# Tuning a minibinder against phosphoinositide phospholipase C

The target is phosphoinositide phospholipase C from Bdelloidea, possibly a single domain of it: MGDSNPEAYNRAFQTGCRAVEIDCYDGDNGRPIVKHGFTLVKPCLFESIIRFIEPNLFKTSPYPVILDLENHCSVEQQHEMARILQDILGDRLVSESLLTKESTNLPSPEDLKYKVLVRVRK

The starting minibinder is: MISEIKRYPLGPYFDKFAFNVDTKNGNYRVDVEVARFEDKIRGWFFVYRRSDDKLMVRPTGTIKFPKDTPEETVVETVKKKALEEIEKLQ

Co-folded model of the target and the binder:
């Protein structure tokens, strides 16, 4: 992200961007945080970032959003990120079974509308 | 039992308001977060036990307000919800 605060994610979505990178780190007491390499503000909770962006994910487009997670978290806090995503985004998350080789059909374009794809990078 | 509320900006349209709540059954910190959008304001909160910073209450959604709602009203409304949840911990 090129901006020093959480509003940068929402501006990207408002201008038509469908993928954002989120730099995820272990936080205190098992609570994941998001840092920006160029930010002057303190890190925010991952949960706070997801709650902040959620209303704007599909405001300007019905097509899928990709959350590109640069993951520096321990296994414990990766589980917490997954729980946070499930709690806030719910059925908008694309299930692993929909994307796996076990699926007999690729998802249709209509199946991916209003869906969030999560990509984890290390 | 409730301390003065302190404001901590998280961004131009995103603020945290923190205060302490002391009860005979536990001492807590409440973080209220307020996000401002073009057409609305959303608030939510976290409750931590102060002895070990354990998260005791997490939000299950957001509380929505008209965009012109005074900040004090937003914070007080979310604070009341947090106090209701702390009462359940007793």

Every structure and every effect on binding described here is a computational prediction, not a measurement.

## The binder's fourth strand and the Arg58 loop

The first design, Phe46Leu/Tyr48Arg, is expected to be a weaker binder than the starting sequence, which remains the template for further swaps. On the binder's fourth strand, Phe46 rests against target Leu45 and Glu47, while Tyr48 lies against target Arg31 and hydrogen-bonds to it. The variant has no reliably predicted pose, but a smaller side chain at 46 and a positive charge beside Arg31 could both hurt.

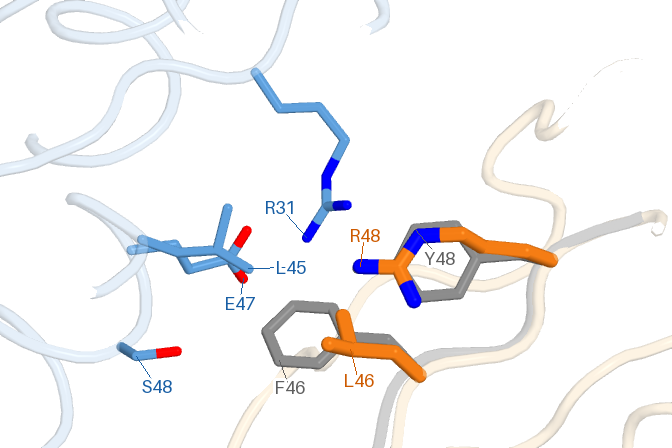
Phe46Leu/Tyr48Arg is overlaid on the template's pose, with old side chains gray, new ones orange, and target Arg31, Leu45, Glu47 and Ser48 blue. Only one of the repeated predictions is pictured each time, with dashes for its possible hydrogen bonds; the text counts only contacts that most of the models share.

Arg58Glu is also expected to give a weaker binder. In the template, this loop arginine forms a salt bridge with target Glu80, despite lying against the like-charged target Arg83. The variant cannot be placed with confidence, though reversing the charge presumably turns attraction to Glu80 into repulsion.

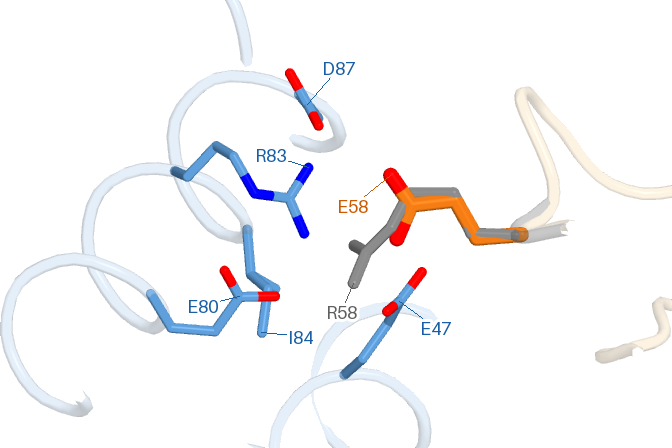
Arg58Glu is laid onto the template's pose near target Glu47, Glu80, Arg83 and Asp87.

## Around target Glu7 and Phe52

With Gly11Asn/Phe14Tyr, the expectation is a weaker binder. Gly11, on the binder's first strand, only grazes target Asn5 and Glu7, whereas Phe14, on the second, nestles against target Pro6, Ser48 and Phe52. Both swaps add bulk and polarity, and either might disturb that fit, but no dependable pose shows how.

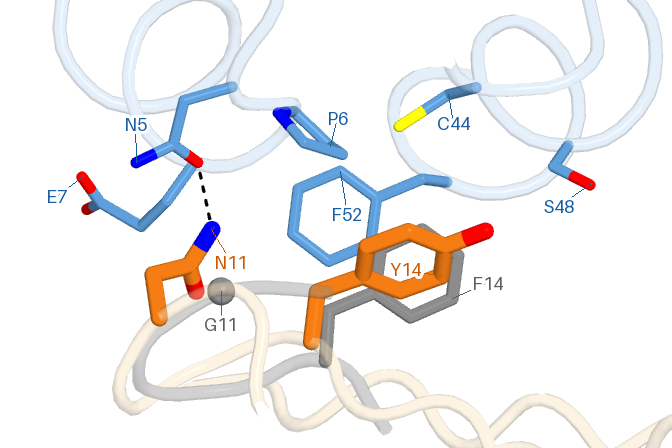
Gly11Asn/Phe14Tyr appears with target Asn5, Pro6, Glu7, Ser48 and Phe52.

Tyr13Asn/Leu55Gly is expected to be a much stronger binder and becomes the template. The binder's loop residue Tyr13 leans on target Glu7 and makes a backbone hydrogen bond with it, while Asn13 merely brushes target Glu7 and Phe52. On the fifth strand, glycine gives up Leu55's faint touch on target Arg31. These thinner contacts do not explain the gain, and this design alone cannot credit either swap.

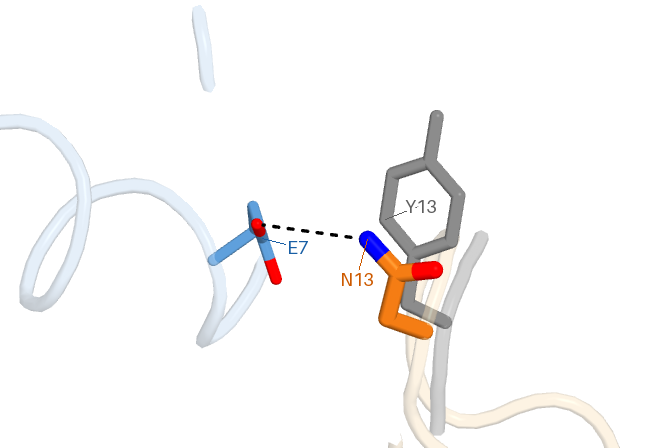
Tyr13Asn is shown beside target Glu7.

A much weaker binder is expected from Phe14Ile. The swap replaces the flat ring against target Pro6, Ser48 and Phe52 with a shorter, branched side chain, and the pose becomes uncertain. Being hydrophobic is apparently not enough here, so shape probably matters too.

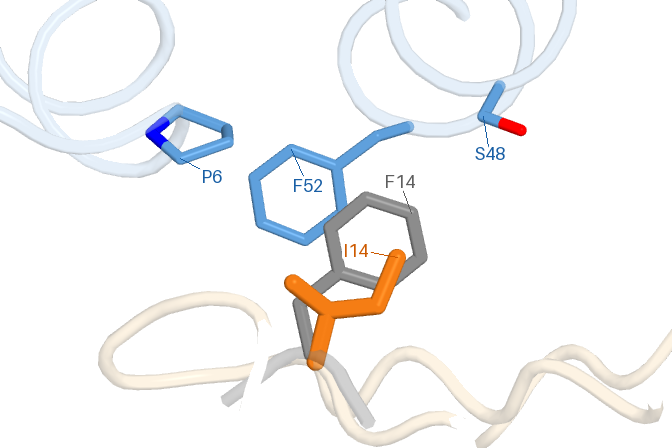
Phe14Ile is overlaid on the template's pose among target Pro6, Ser48 and Phe52.

Ala35Leu/Arg58Lys is likewise expected to be a far weaker binder. In the template, Ala35 on the third strand sits against target Phe52, and Arg58 now pairs with target Glu80 and Asp87. Leucine may crowd Phe52, and lysine keeps the charge but lacks arginine's broad hydrogen-bonding tip. With paired swaps and no trustworthy pose, the cause stays open.

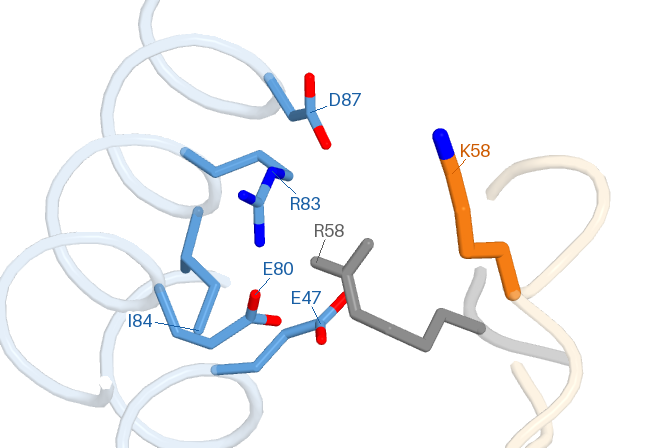
Arg58Lys is laid onto the template's pose near target Glu47, Glu80, Arg83 and Asp87.

Phe37His yields what is expected to be a stronger binder, and the swap is carried forward. On the third strand, Phe37 touches target Phe52, Pro55 and Asn56, and histidine keeps the contacts with Phe52 and Pro55. Nearby, binder Glu38 gains a salt bridge to target Lys59, and binder Arg42 gains a hydrogen bond to the backbone of target Arg51. The smaller, more polar ring may let these neighbours settle closer.

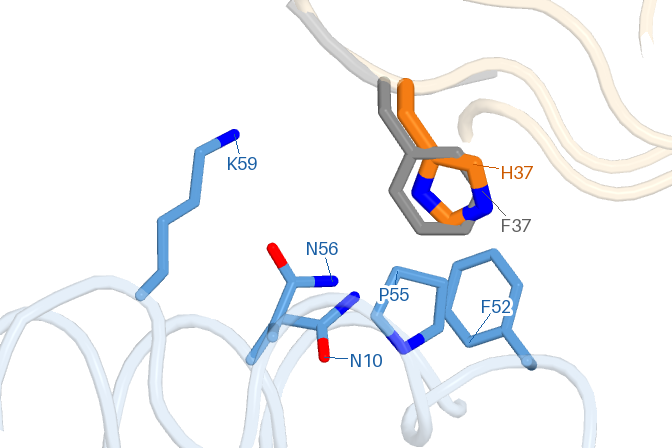
Phe37His appears with target Phe52, Pro55, Asn56 and Lys59.

For Ala35Gly, the prediction is a much weaker binder. Glycine removes the methyl group that meets target Phe52, and no convincing pose emerges. The loss could reflect that missing contact, glycine's tendency to destabilize a strand, or both.

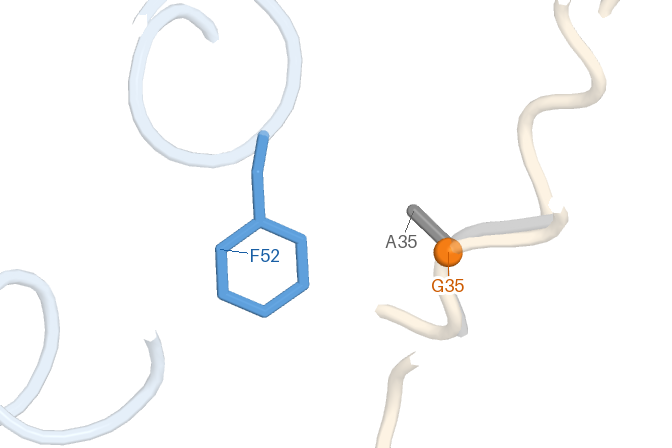
Ala35Gly is overlaid on the template's pose beside target Phe52.

## The strands near target Arg31 and Leu45

Leu10Asp/Tyr48Phe is expected to be a far weaker binder. Leu10, on the binder's first strand, lightly touches target Pro6 and Cys44, and in this template Tyr48 rests on target Asn29. The variant's placement is uncertain. A charge near those largely nonpolar neighbours of Leu10 may be costly, as may the loss of tyrosine's hydroxyl.

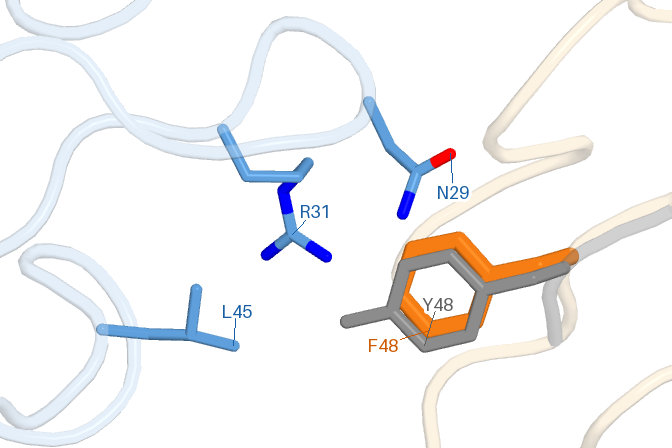
Tyr48Phe is laid onto the template's pose near target Asn29, Arg31 and Leu45.

Gly55Leu, which restores the starting residue, is expected to make a stronger binder and gives the new template. Glycine has no lasting contact with the target, whereas leucine lies against target Arg31. Binder Asn13 gains a hydrogen bond to target Glu7 and binder Thr62 meets target Arg51, while binder Tyr48 and Met56 leave target Asn29 and Arg31, respectively. Since leucine is preferred here, the earlier gain from Tyr13Asn/Leu55Gly probably comes from Asn13.

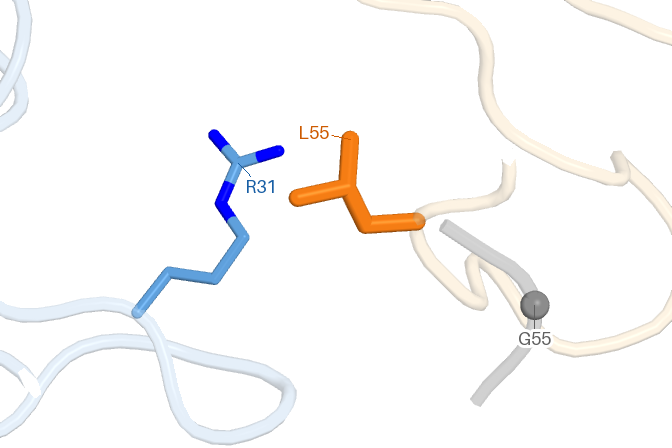
Gly55Leu is shown beside target Arg31, with the previous binder laid onto the new pose.

From Phe46Val/Thr62Pro, a much weaker binder is expected. The template's Phe46 covers target Leu45 and Glu47, and its loop residue Thr62 touches target Arg51. Valine may be too short to stand in for the ring, and proline may distort the loop, but there is no reliable pose to support either idea.

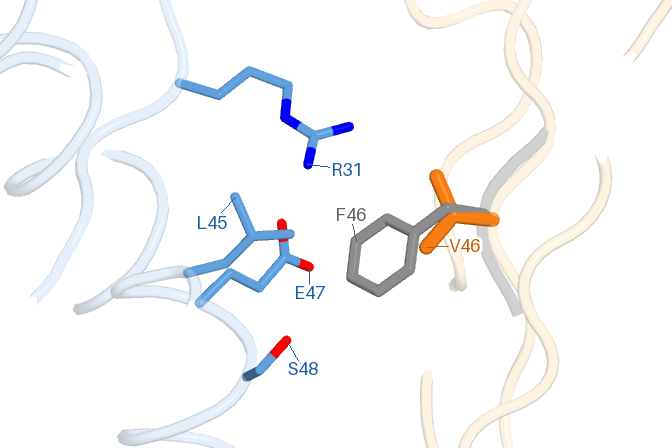
Phe46Val is overlaid on the template's pose near target Arg31, Leu45, Glu47 and Ser48.

## The binder's loops and second strand

Arg58Tyr is expected to be a much weaker binder. In this template, Arg58 forms salt bridges with target Glu47 and Glu80, and tyrosine trades them for packing against target Arg83. Binder His37 picks up a hydrogen bond to target Asn56, while binder Thr62 loses target Arg51. Pairing with the acids seems to matter more than escaping the like charge of Arg83.

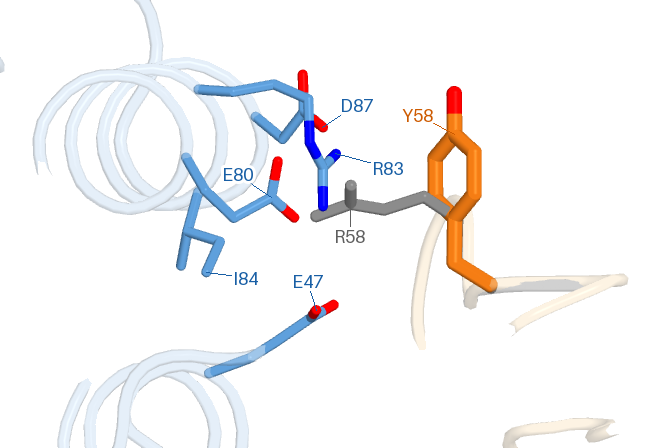
Arg58Tyr appears with target Glu47, Glu80, Arg83 and Asp87.

Combining Phe14Pro/Glu38Arg is expected to produce a far weaker binder. Proline still touches target Pro6 and Phe52 but misses Ser48, and it is generally a poor fit for a strand. Arginine at loop position 38 forfeits the salt bridge to target Lys59 and only skims target Gln14. The losses spread: binder Leu10 leaves target Cys44, binder His37 leaves target Pro55, and binder Arg42 loses its salt bridge to target Glu54.

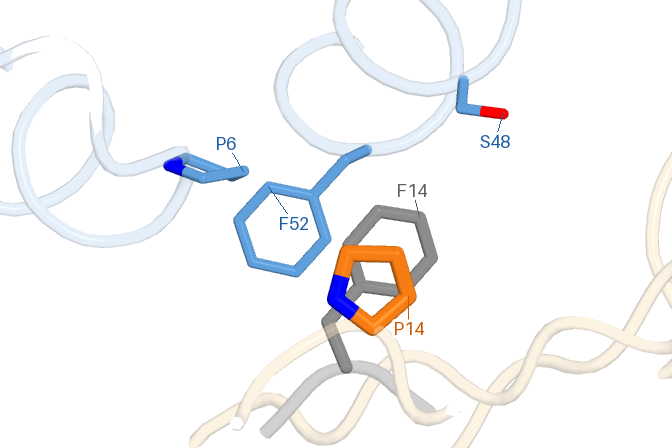
Phe14Pro is shown among target Pro6, Ser48 and Phe52.

Asn20Asp is expected to bind about as well as the template, which stays as it is. Neither residue at this second-strand position keeps up any contact with the target, which probably explains why the added charge matters so little.

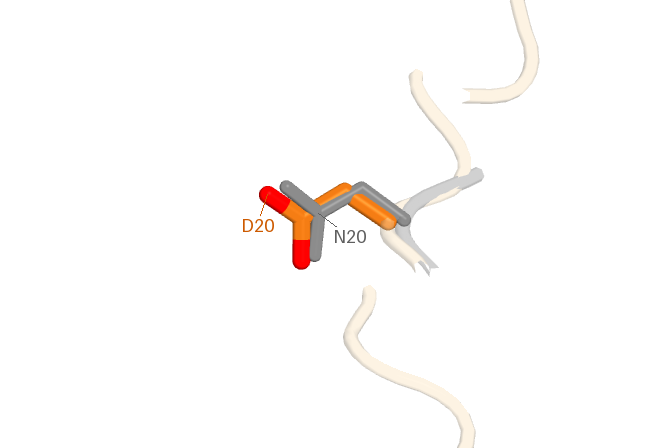
Asn20Asp is shown with no target residue close enough to draw.

The design Asn13Tyr/Leu55Val is expected to be a much weaker binder. Tyrosine rests against target Glu7 without the hydrogen bond that asparagine makes, while valine, like leucine, contacts target Arg31. This fits a preference for asparagine at 13, although the shorter valine may share the blame.

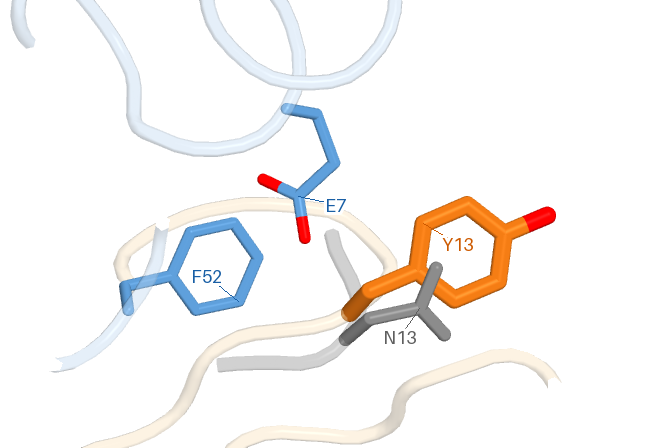
Asn13Tyr appears beside target Glu7 and Phe52.

With Pro12Arg/Arg58Val, a far weaker binder is expected. The template's Pro12 sits in a loop against target Asn5 and Glu7, and arginine may loosen that turn. Valine at 58 cannot form the salt bridges to target Glu47 and Glu80. Either change could be responsible, and the variant's pose is unresolved.

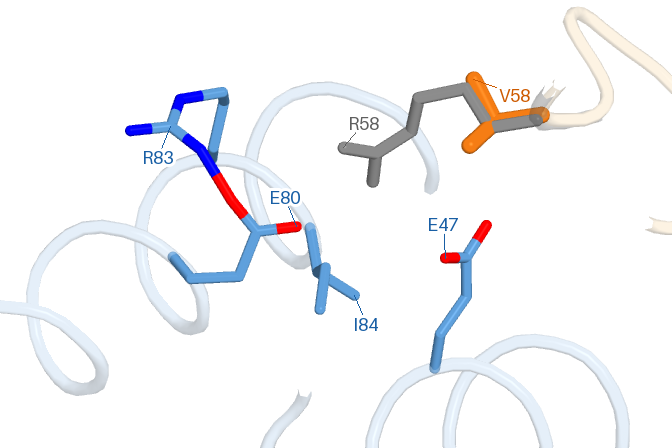
Arg58Val is laid onto the template's pose near target Glu47, Glu80, Arg83 and Ile84.

Pro12Ser/Phe14Tyr is also expected to be a much weaker binder. Where proline meets target Asn5 and Glu7, serine scarcely reaches Asn5, and tyrosine at 14 keeps target Pro6 and Phe52 but loses Ser48. Binder His37 also parts from target Pro55, and binder Arg42 from target Glu54, suggesting that changes here can shift the binder more widely.

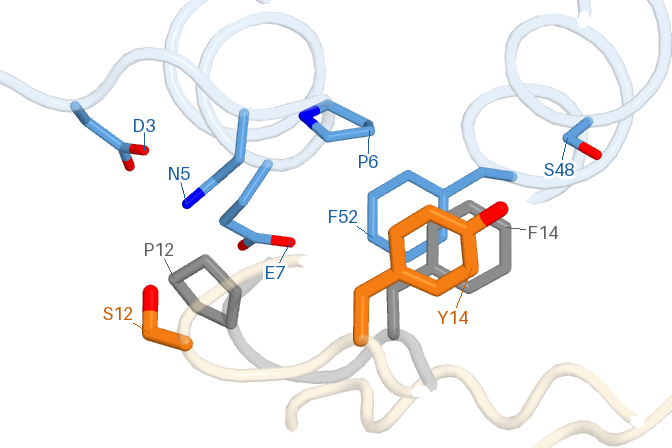
Pro12Ser/Phe14Tyr is shown with target Asn5, Pro6, Glu7, Ser48 and Phe52.

## The whole interface

The best design overall differs from the start by Tyr13Asn/Phe37His. It has a confidently predicted interface and is expected to be a much stronger binder than the starting minibinder.

Its sequence is: MISEIKRYPLGPNFDKFAFNVDTKNGNYRVDVEVARHEDKIRGWFFVYRRSDDKLMVRPTGTIKFPKDTPEETVVETVKKKALEEIEKLQ

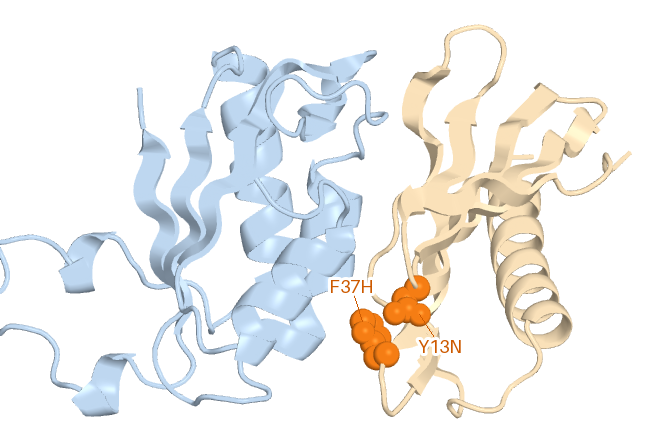
The final complex shows the target in pale blue and the binder in pale orange, with side chains that differ from the start as orange spheres.

The predictions favor a close fit around target Phe52, with phenylalanine at binder position 14 and alanine at 35. Isoleucine at 14 and glycine at 35 are each very costly alone. Tyrosine or proline at 14 and leucine at 35 also fare poorly, though they are tried only alongside other swaps.

Around that patch, they favor asparagine at 13 to hydrogen-bond with target Glu7, histidine over phenylalanine at 37 beside target Pro55, and leucine over glycine at 55 against target Arg31. Position 58 does best with arginine, which reaches target Glu47 and Glu80, and every design that replaces it is expected to bind more weakly.

Other binder residues look worth keeping, on the less certain evidence of paired swaps: Pro12 against target Asn5 and Glu7, acidic Glu38 opposite target Lys59, aromatic Phe46 over target Leu45, and Tyr48 at target Arg31. Above all, the predictions argue against trimming the side chains that meet target Phe52, and against removing or reversing the positive charge that faces target Glu80.